# Mutating a minibinder against a DUF1476 domain-containing protein

The binder covered a largely helical surface of a bacterial DUF1476 domain-containing protein. Charged side chains surrounded a small nonpolar patch of alanine and phenylalanine, with a loop along one edge. All structures and outcomes here were computed, and none was tested by experiment.

Target sequence: MTTFDEREQGFERKFAHDQELEFKATARRNRLLGEWAAGLMGLATAEEYARAVVKSDFEQPGDEDVLRKVFEDLKGAGVSTTEGEVRMKMAELLAQAREQIKSE

Starting binder, 86 residues: SDDEDEDLAEIRRLRRRIRVLAIILRRLKRSGEDSEEHKDVVAKVIKRLKRAIRLLKRYMRRVGRDDDSEFNREIRAVEEFIKEIQ

Structure prediction before any mutation:
Amino acid sequence: MTTFDEREQGFERKFAHDQELEFKATARRNRLLGEWAAGLMGLATAEEYARAVVKSDFEQPGDEDVLRKVFEDLKGAGVSTTEGEVRMKMAELLAQAREQIKSE
Amino acid sequence: SDDEDEDLAEIRRLRRRIRVLAIILRRLKRSGEDSEEHKDVVAKVIKRLKRAIRLLKRYMRRVGRDDDSEFNREIRAVEEFIKEIQ
């Protein structure tokens, strides 16, 4: 029989596991987004830009800092896109990242 | 008051958040993984943990409990763990 403290620790461990997967998926998504955007901008090294996108994620929850960076960089490079289109791509890549993490 | 009740609720939420983030950080450290993506995840978890600690200290000051020895020991232990990883 699980004691109350052991059951509470079990719930926290399960929740922590789910949150860990989300941290991994978000980091993966940001790298994929950076690679996608680098391709559109014609950058010589997509990896360098993707790393910058990953590092642009700030301490607050949410994706707005990443969205703003990528959209503004695309706009500054003359790529025809909207903020809404980048947001949709971020959602698509997050779903992809989650599936990749689950299979790993 | 309603304001103090909200602050106490935030303190409970932040303490739980810190415990969960610390569990995640320990799991990430124990994995032994050394990829660049793994390092980015670790850095992100540390950022969120540091923010949660800053907010918790702020709320503790607002309710006059910033000298609570149990809270301070808990926070210090997590801060020292962060230093070990960084």

Binder helix 1 lay across target Phe15, Ala16, Glu20 and Phe23. Helix 2 ran past target Phe23, Arg28 and Arg31 to the loop from Phe58 to Pro61. Each mutant was compared with the parent, the best design up to that point. Below, mutated residues always belong to the binder, and the partners they touch belong to the target.

## Asparagine in place of Glu37, leucine in place of Lys47, lysine in place of Arg51

In helix 2, Glu37 formed salt bridges with target Arg28 and Arg31, Lys47 grazed Asp57 and Glu59, and Arg51 rested on Glu59. The mutant was predicted to bind about as tightly as the parent, which was kept.

Asn37 lost the bridges and Lys51 only brushed Glu59. However, Leu47 settled against Phe58 and Glu59, and binder Glu33 paired with target Lys24, so gains may have offset losses.

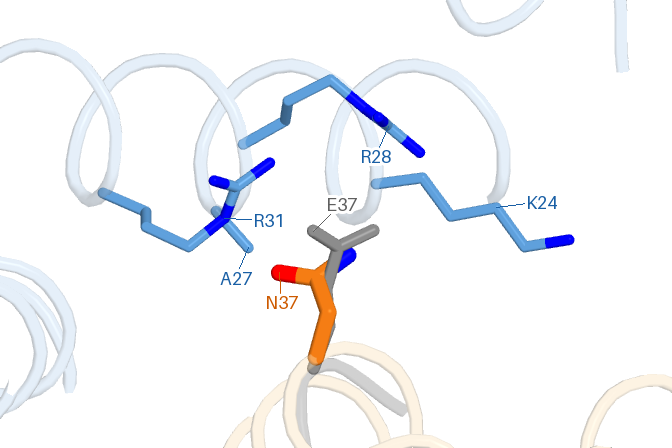
Asparagine (orange) in place of Glu37 (gray), with target Lys24, Ala27, Arg28 and Arg31 (blue). Here and below, any dashes link polar atoms that lie close in one sampled model; the text follows the consensus of the predictions, so the two can differ.

## Isoleucine in place of Val20, lysine in place of Arg27, tyrosine in place of Arg51

In helix 1, Val20 touched target Phe15 and Ala16, while Arg27 hydrogen-bonded to His17 and paired with Glu20. Arg51 lay against Glu59. In the model, this mutant was probably indistinguishable from the parent, and it was set aside.

Ile20 also reached Glu12, and Tyr51 spread along Glu59, Gln60 and Pro61. Lys27 lost His17 but kept the salt bridge, perhaps the more important interaction.

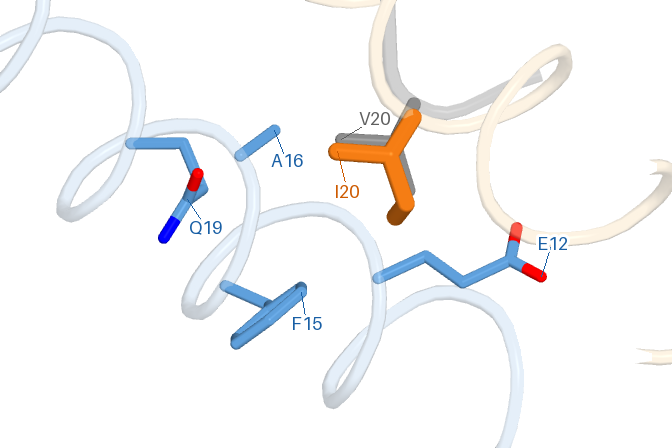
Isoleucine in place of Val20, with target Glu12, Phe15, Ala16 and Gln19.

## Leucine in place of Arg27

This mutation changed only the arginine that held target His17 and Glu20. It weakened predicted binding severely and was dropped.

The model could not place the binder reliably. Leucine offers neither a charge nor a hydrogen bond donor, so it probably left Glu20 without the partner that arginine or lysine supplied.

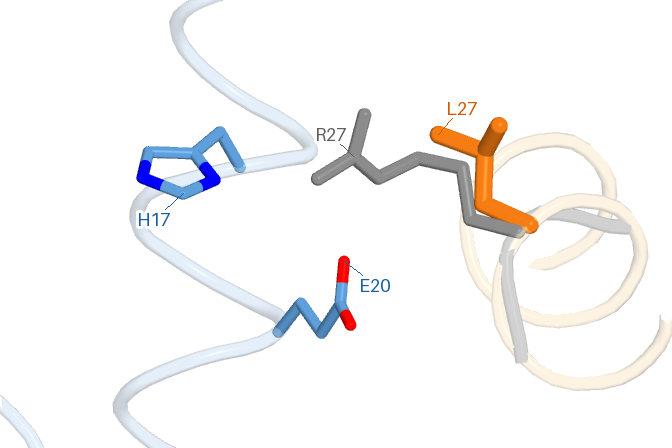
Leucine in place of Arg27, laid onto the parent's pose, with target His17 and Glu20.

## Glutamate in place of Val41

Val41, in helix 2, sat against target Phe23 and Lys24. With glutamate there, much of the predicted affinity was lost, and the parent stayed.

No dependable binding arrangement emerged. Burying a carboxylate against an aromatic ring strips away its water, a cost that nearby Lys24 apparently could not repay.

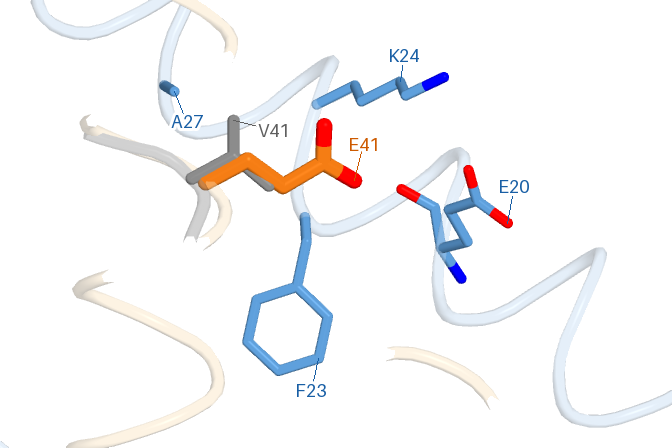
Glutamate in place of Val41, laid onto the parent's pose, with target Glu20, Phe23, Lys24 and Ala27.

## Valine in place of Ile24

Ile24, in helix 1, touched target Ala16, Gln19, Glu20 and Phe23. For valine, the model expected binding to rise, and this mutant became the parent.

Val24 kept only Ala16 and Glu20. Elsewhere, binder Val20 reached Glu12, binder Ala43 and Lys44 met Phe58, and binder Arg48 and Arg51 let go of Glu59. The helices may have seated more favorably, though the local contacts did not explain the gain.

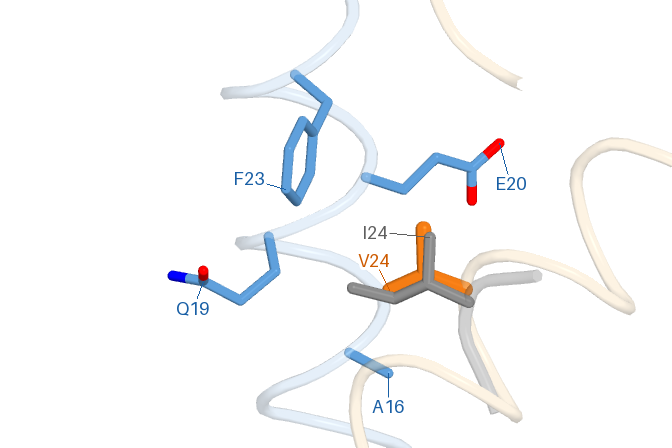
Valine in place of Ile24, with target Ala16, Gln19, Glu20 and Phe23.

## Leucine in place of Val20, valine in place of Glu37, glutamate in place of Arg48

Val20 touched target Glu12, Phe15 and Ala16, and Glu37 bridged Arg28 and Arg31. Arg48, in helix 2, contacted Phe23 and Pro61 and hydrogen-bonded to the backbone of Asp57, Phe58 and Gln60. The mutant was predicted to bind far less tightly and was discarded.

The binder shifted. Leu20 traded Glu12 for Gln19, Val37 merely rested on Arg31, and Glu48 kept only Phe23. Losing both the salt bridges and the hold on the acidic loop probably hurt, but the effects could not be separated.

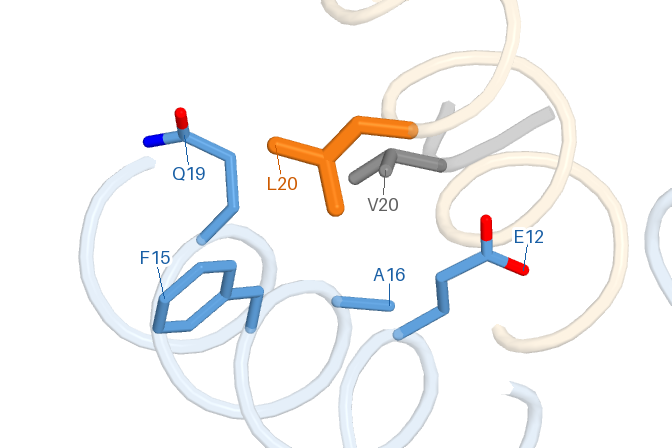
Leucine in place of Val20, with target Glu12, Phe15, Ala16 and Gln19.

## Glutamate in place of Arg19, valine in place of Lys44, alanine in place of Arg48

Arg19, in helix 1, paired with target Glu8 and Glu12. Lys44, in helix 2, paired with Asp57 and touched Phe23 and Phe58, while Arg48 held the loop backbone. The prediction was for probably looser binding, so the parent remained.

The binder moved again. Glu19 touched Phe4 but sat near the like charge of Glu12, and Val44 and Ala48 retained only Phe23. Together, the mutations removed positive charge facing acidic regions, a plausible cause.

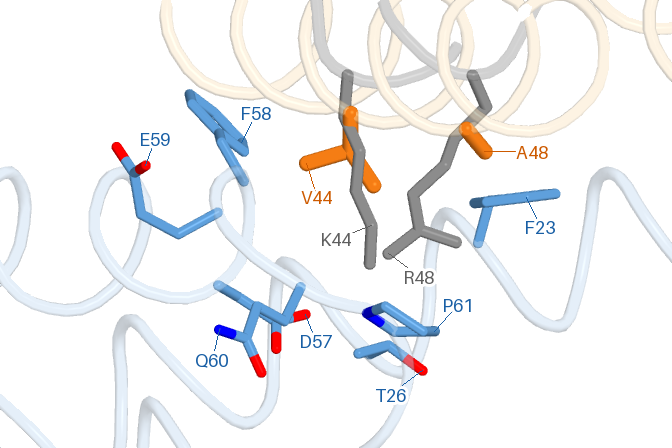
Alanine in place of Arg48 and valine in place of Lys44, with target Phe23, Thr26 and Asp57 through Pro61.

## Methionine in place of Leu28

Leu28, in helix 1, leaned on target Glu20. Methionine had no appreciable effect on predicted binding and was not retained.

Met28 made the same contact, although binder Val20 lost Glu12. Either nonpolar side chain seemed adequate here.

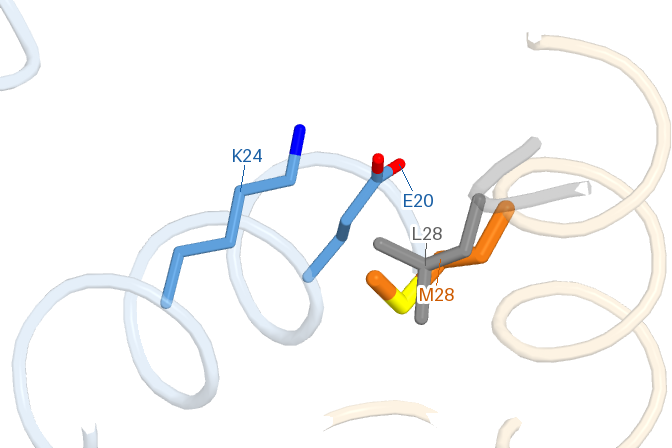
Methionine in place of Leu28, with target Glu20 and Lys24.

## Tyrosine in place of Glu37

Glu37 lay against target Arg28 and paired with both it and Arg31. With tyrosine, predicted affinity was lost, and the mutant was dropped.

Tyr37 rested on Arg31 without a salt bridge, while binder Asp40 gained one to target Arg51. Lost charge pairing probably contributed, although the earlier asparagine mutant suggested that it could be offset.

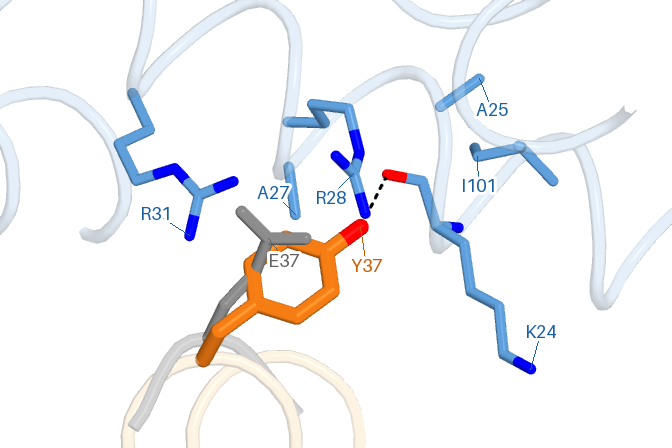
Tyrosine in place of Glu37, with target residues including Lys24, Arg28 and Arg31.

## Glutamate in place of Arg16, glutamine in place of Val24, asparagine in place of Asp40

Arg16, in helix 1, skimmed target Glu8 and Glu12. Val24 touched Ala16 and Glu20, and Asp40, in helix 2, touched Val54 and Phe58. The model expected binding to fall steeply, and the parent was kept.

The binder's position was left uncertain. A polar amide against Ala16 or an acid beside the target's glutamates could have been responsible, but no mutation was isolated.

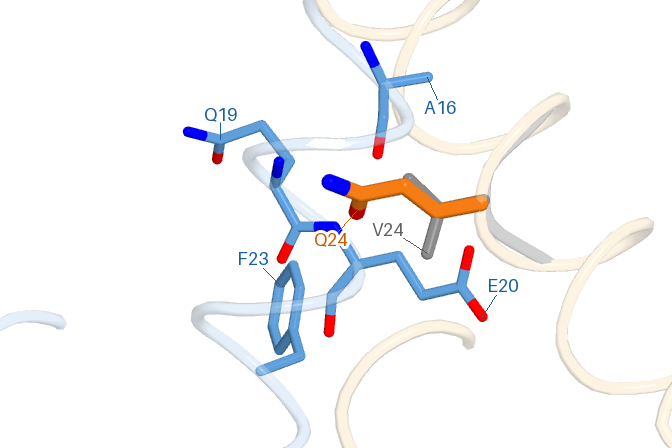
Glutamine in place of Val24, laid onto the parent's pose, with target Ala16, Gln19, Glu20 and Phe23.

## Methionine in place of Val24

Val24 covered target Ala16 and Glu20. The methionine mutant was predicted to bind about as tightly as the parent and was not adopted.

Met24 regained Gln19 and Phe23, while binder Leu21 lost Phe23 and binder Glu37 lost its bridge to Arg31. Since a long side chain matched valine, small size alone could not explain valine's advantage over isoleucine.

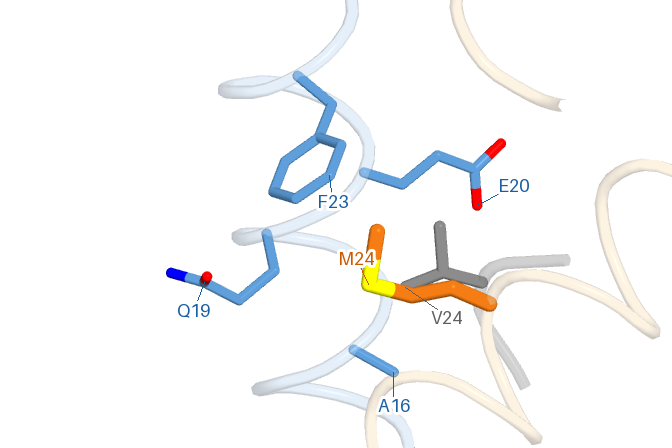
Methionine in place of Val24, with target Ala16, Gln19, Glu20 and Phe23.

## Arginine in place of Glu37

This mutation reversed the charge paired with target Arg28 and Arg31. The model marked it as probably far looser than the parent, and it was discarded.

No reliable complex was obtained. Repulsion among the arginines was the likely reason, consistent with the milder outcomes for neutral asparagine and tyrosine.

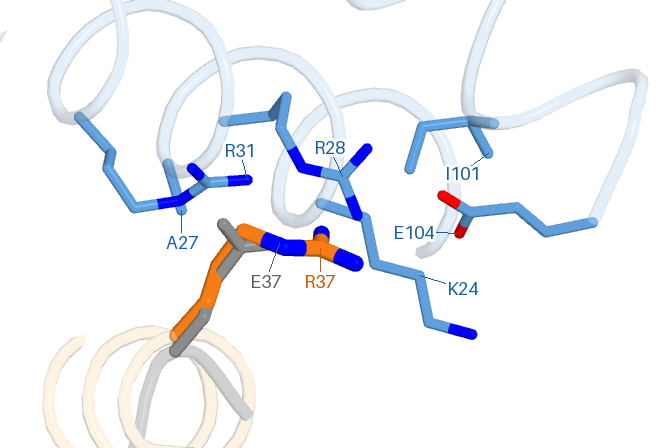
Arginine in place of Glu37, laid onto the parent's pose, with target residues including Lys24, Arg28 and Arg31.

## Phenylalanine in place of Asp40, histidine in place of Lys47, tyrosine in place of Arg51

Asp40 touched target Val54 and Phe58. Lys47 lay on Phe58 and paired with Glu59, while binder Arg51 had no lasting partner. The combination improved predicted binding and became the parent, carrying Val24 forward.

Phe40 nestled against Val54, Lys55 and Phe58. His47 touched Phe58 and hydrogen-bonded to Glu59, and Tyr51 made no consistent contact. An aromatic ring plausibly suited this nonpolar patch better than a carboxylate, but the credit belonged to the set.

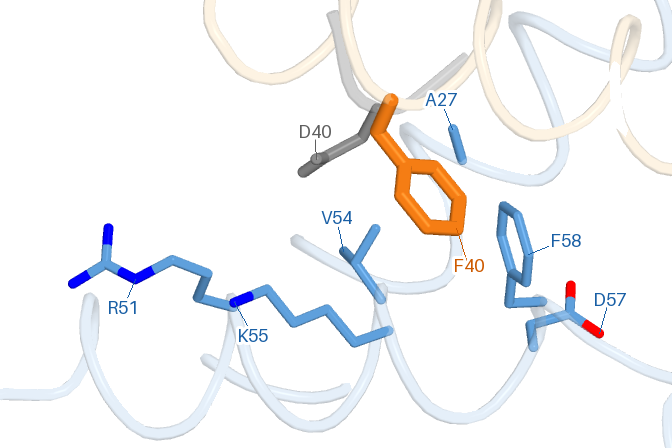
Phenylalanine in place of Asp40, with target residues including Val54, Lys55 and Phe58.

## Asparagine in place of Asp67

Asp67 lay in a binder loop without a steady partner. Predicted affinity was neither gained nor lost, and the parent stayed.

Asn67 also remained clear of the target, which probably explained the tolerance, although binder Arg27 lost some packing against Glu20.

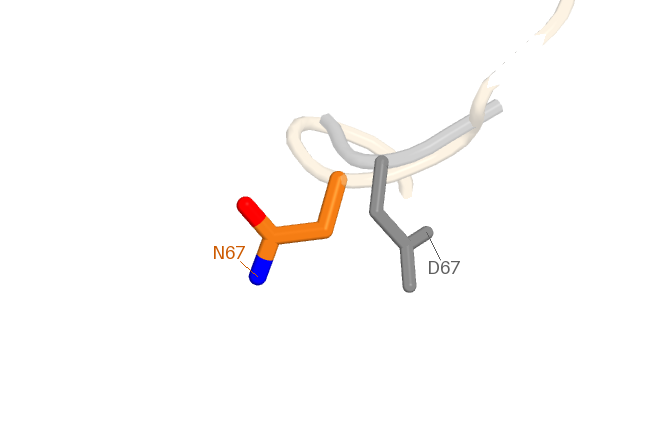
Asparagine in place of Asp67, with no target residue near enough to draw.

## Lysine in place of Arg27, leucine in place of Val41, valine in place of Ala43

Arg27 held target His17 and Glu20. In helix 2, Val41 touched Phe23 and Ala43 grazed Phe58. The model expected binding to fall sharply, and the mutant was dropped.

Lys27 kept only the Glu20 bridge, Leu41 added Lys24, and Val43 pressed on Phe58. Binder Leu28 lost Glu20, and binder Lys44 lost its hydrogen bond to the Asp57 backbone. Lysine had been tolerated in another combination, so crowding by the larger helix 2 residues was a possible, unproven cause.

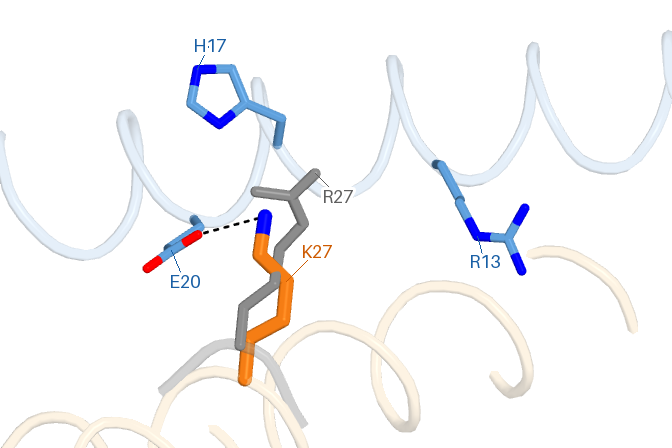
Lysine in place of Arg27, with target Arg13, His17 and Glu20.

## Isoleucine in place of Phe71

Phe71, in helix 3, made no lasting target contact. The mutant was predicted to bind about as tightly as the parent and was set aside.

Ile71 likewise stayed outside the interface. Binder Arg16 lost its bridge to target Glu8, at no evident cost.

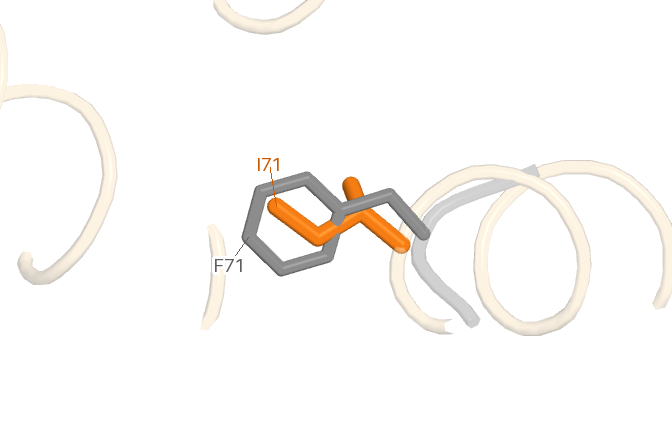
Isoleucine in place of Phe71, with no target residue near enough to draw.

## Proline in place of Arg16

Arg16 paired with target Glu8. In the model, this mutant was probably indistinguishable from the parent, which was retained.

Pro16 had no steady partner, and binder Val20 gained Gln19. The bridge therefore seemed dispensable, although proline usually strains a helix.

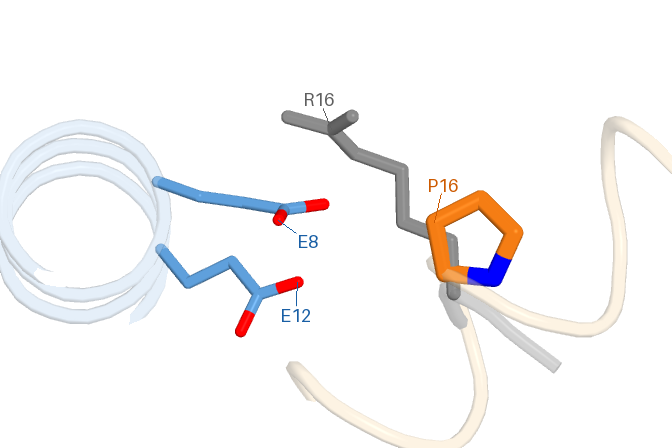
Proline in place of Arg16, with target Glu8 and Glu12.

## Leucine in place of Glu70

Glu70, in helix 3, only brushed target Thr2. Leucine left predicted binding essentially unchanged and was not kept.

Leu70 made no regular contact, suggesting that this fringe contributed little.

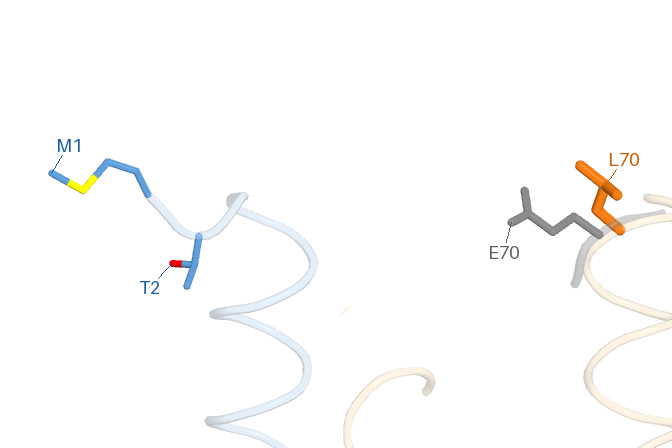
Leucine in place of Glu70, with target Met1 and Thr2.

## The resulting design

The best design carried valine in place of Ile24, phenylalanine in place of Asp40, histidine in place of Lys47 and tyrosine in place of Arg51. It was predicted to bind better than the starting design, with a confidently modelled interface.

Final sequence: SDDEDEDLAEIRRLRRRIRVLAIVLRRLKRSGEDSEEHKFVVAKVIHRLKYAIRLLKRYMRRVGRDDDSEFNREIRAVEEFIKEIQ

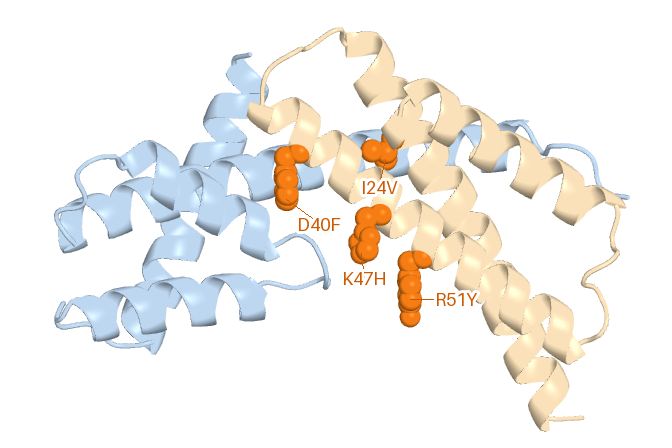
The whole final complex, with the target pale blue, the binder pale orange and side chains that differ from the start as orange spheres.

## What this target wants from a binder

The predictions favored a nonpolar center, with binder Val20, Leu21, Ile23, Val24, Val41 and Val45 covering the patch formed by target Phe15, Ala16 and Phe23. Valine or methionine suited binder position 24. Binder Phe40 and His47, introduced together with Tyr51, extended the cover over target Val54, Phe58 and Glu59.

Around that center, the predictions favored complementary charges: a positive binder residue 27 for target Glu20, and binder Glu37 for target Arg28 and Arg31. On evidence from combined mutations only, they also favored binder Arg19 near target Glu12, with binder Lys44 and Arg48 holding target Asp57 and the adjoining loop.

The clearest things to avoid in the binder were leucine at 27, an acid at 41, and arginine or, less severely, tyrosine at 37. The single mutations tried at binder positions 16, 28, 67, 70 and 71 made little predicted difference.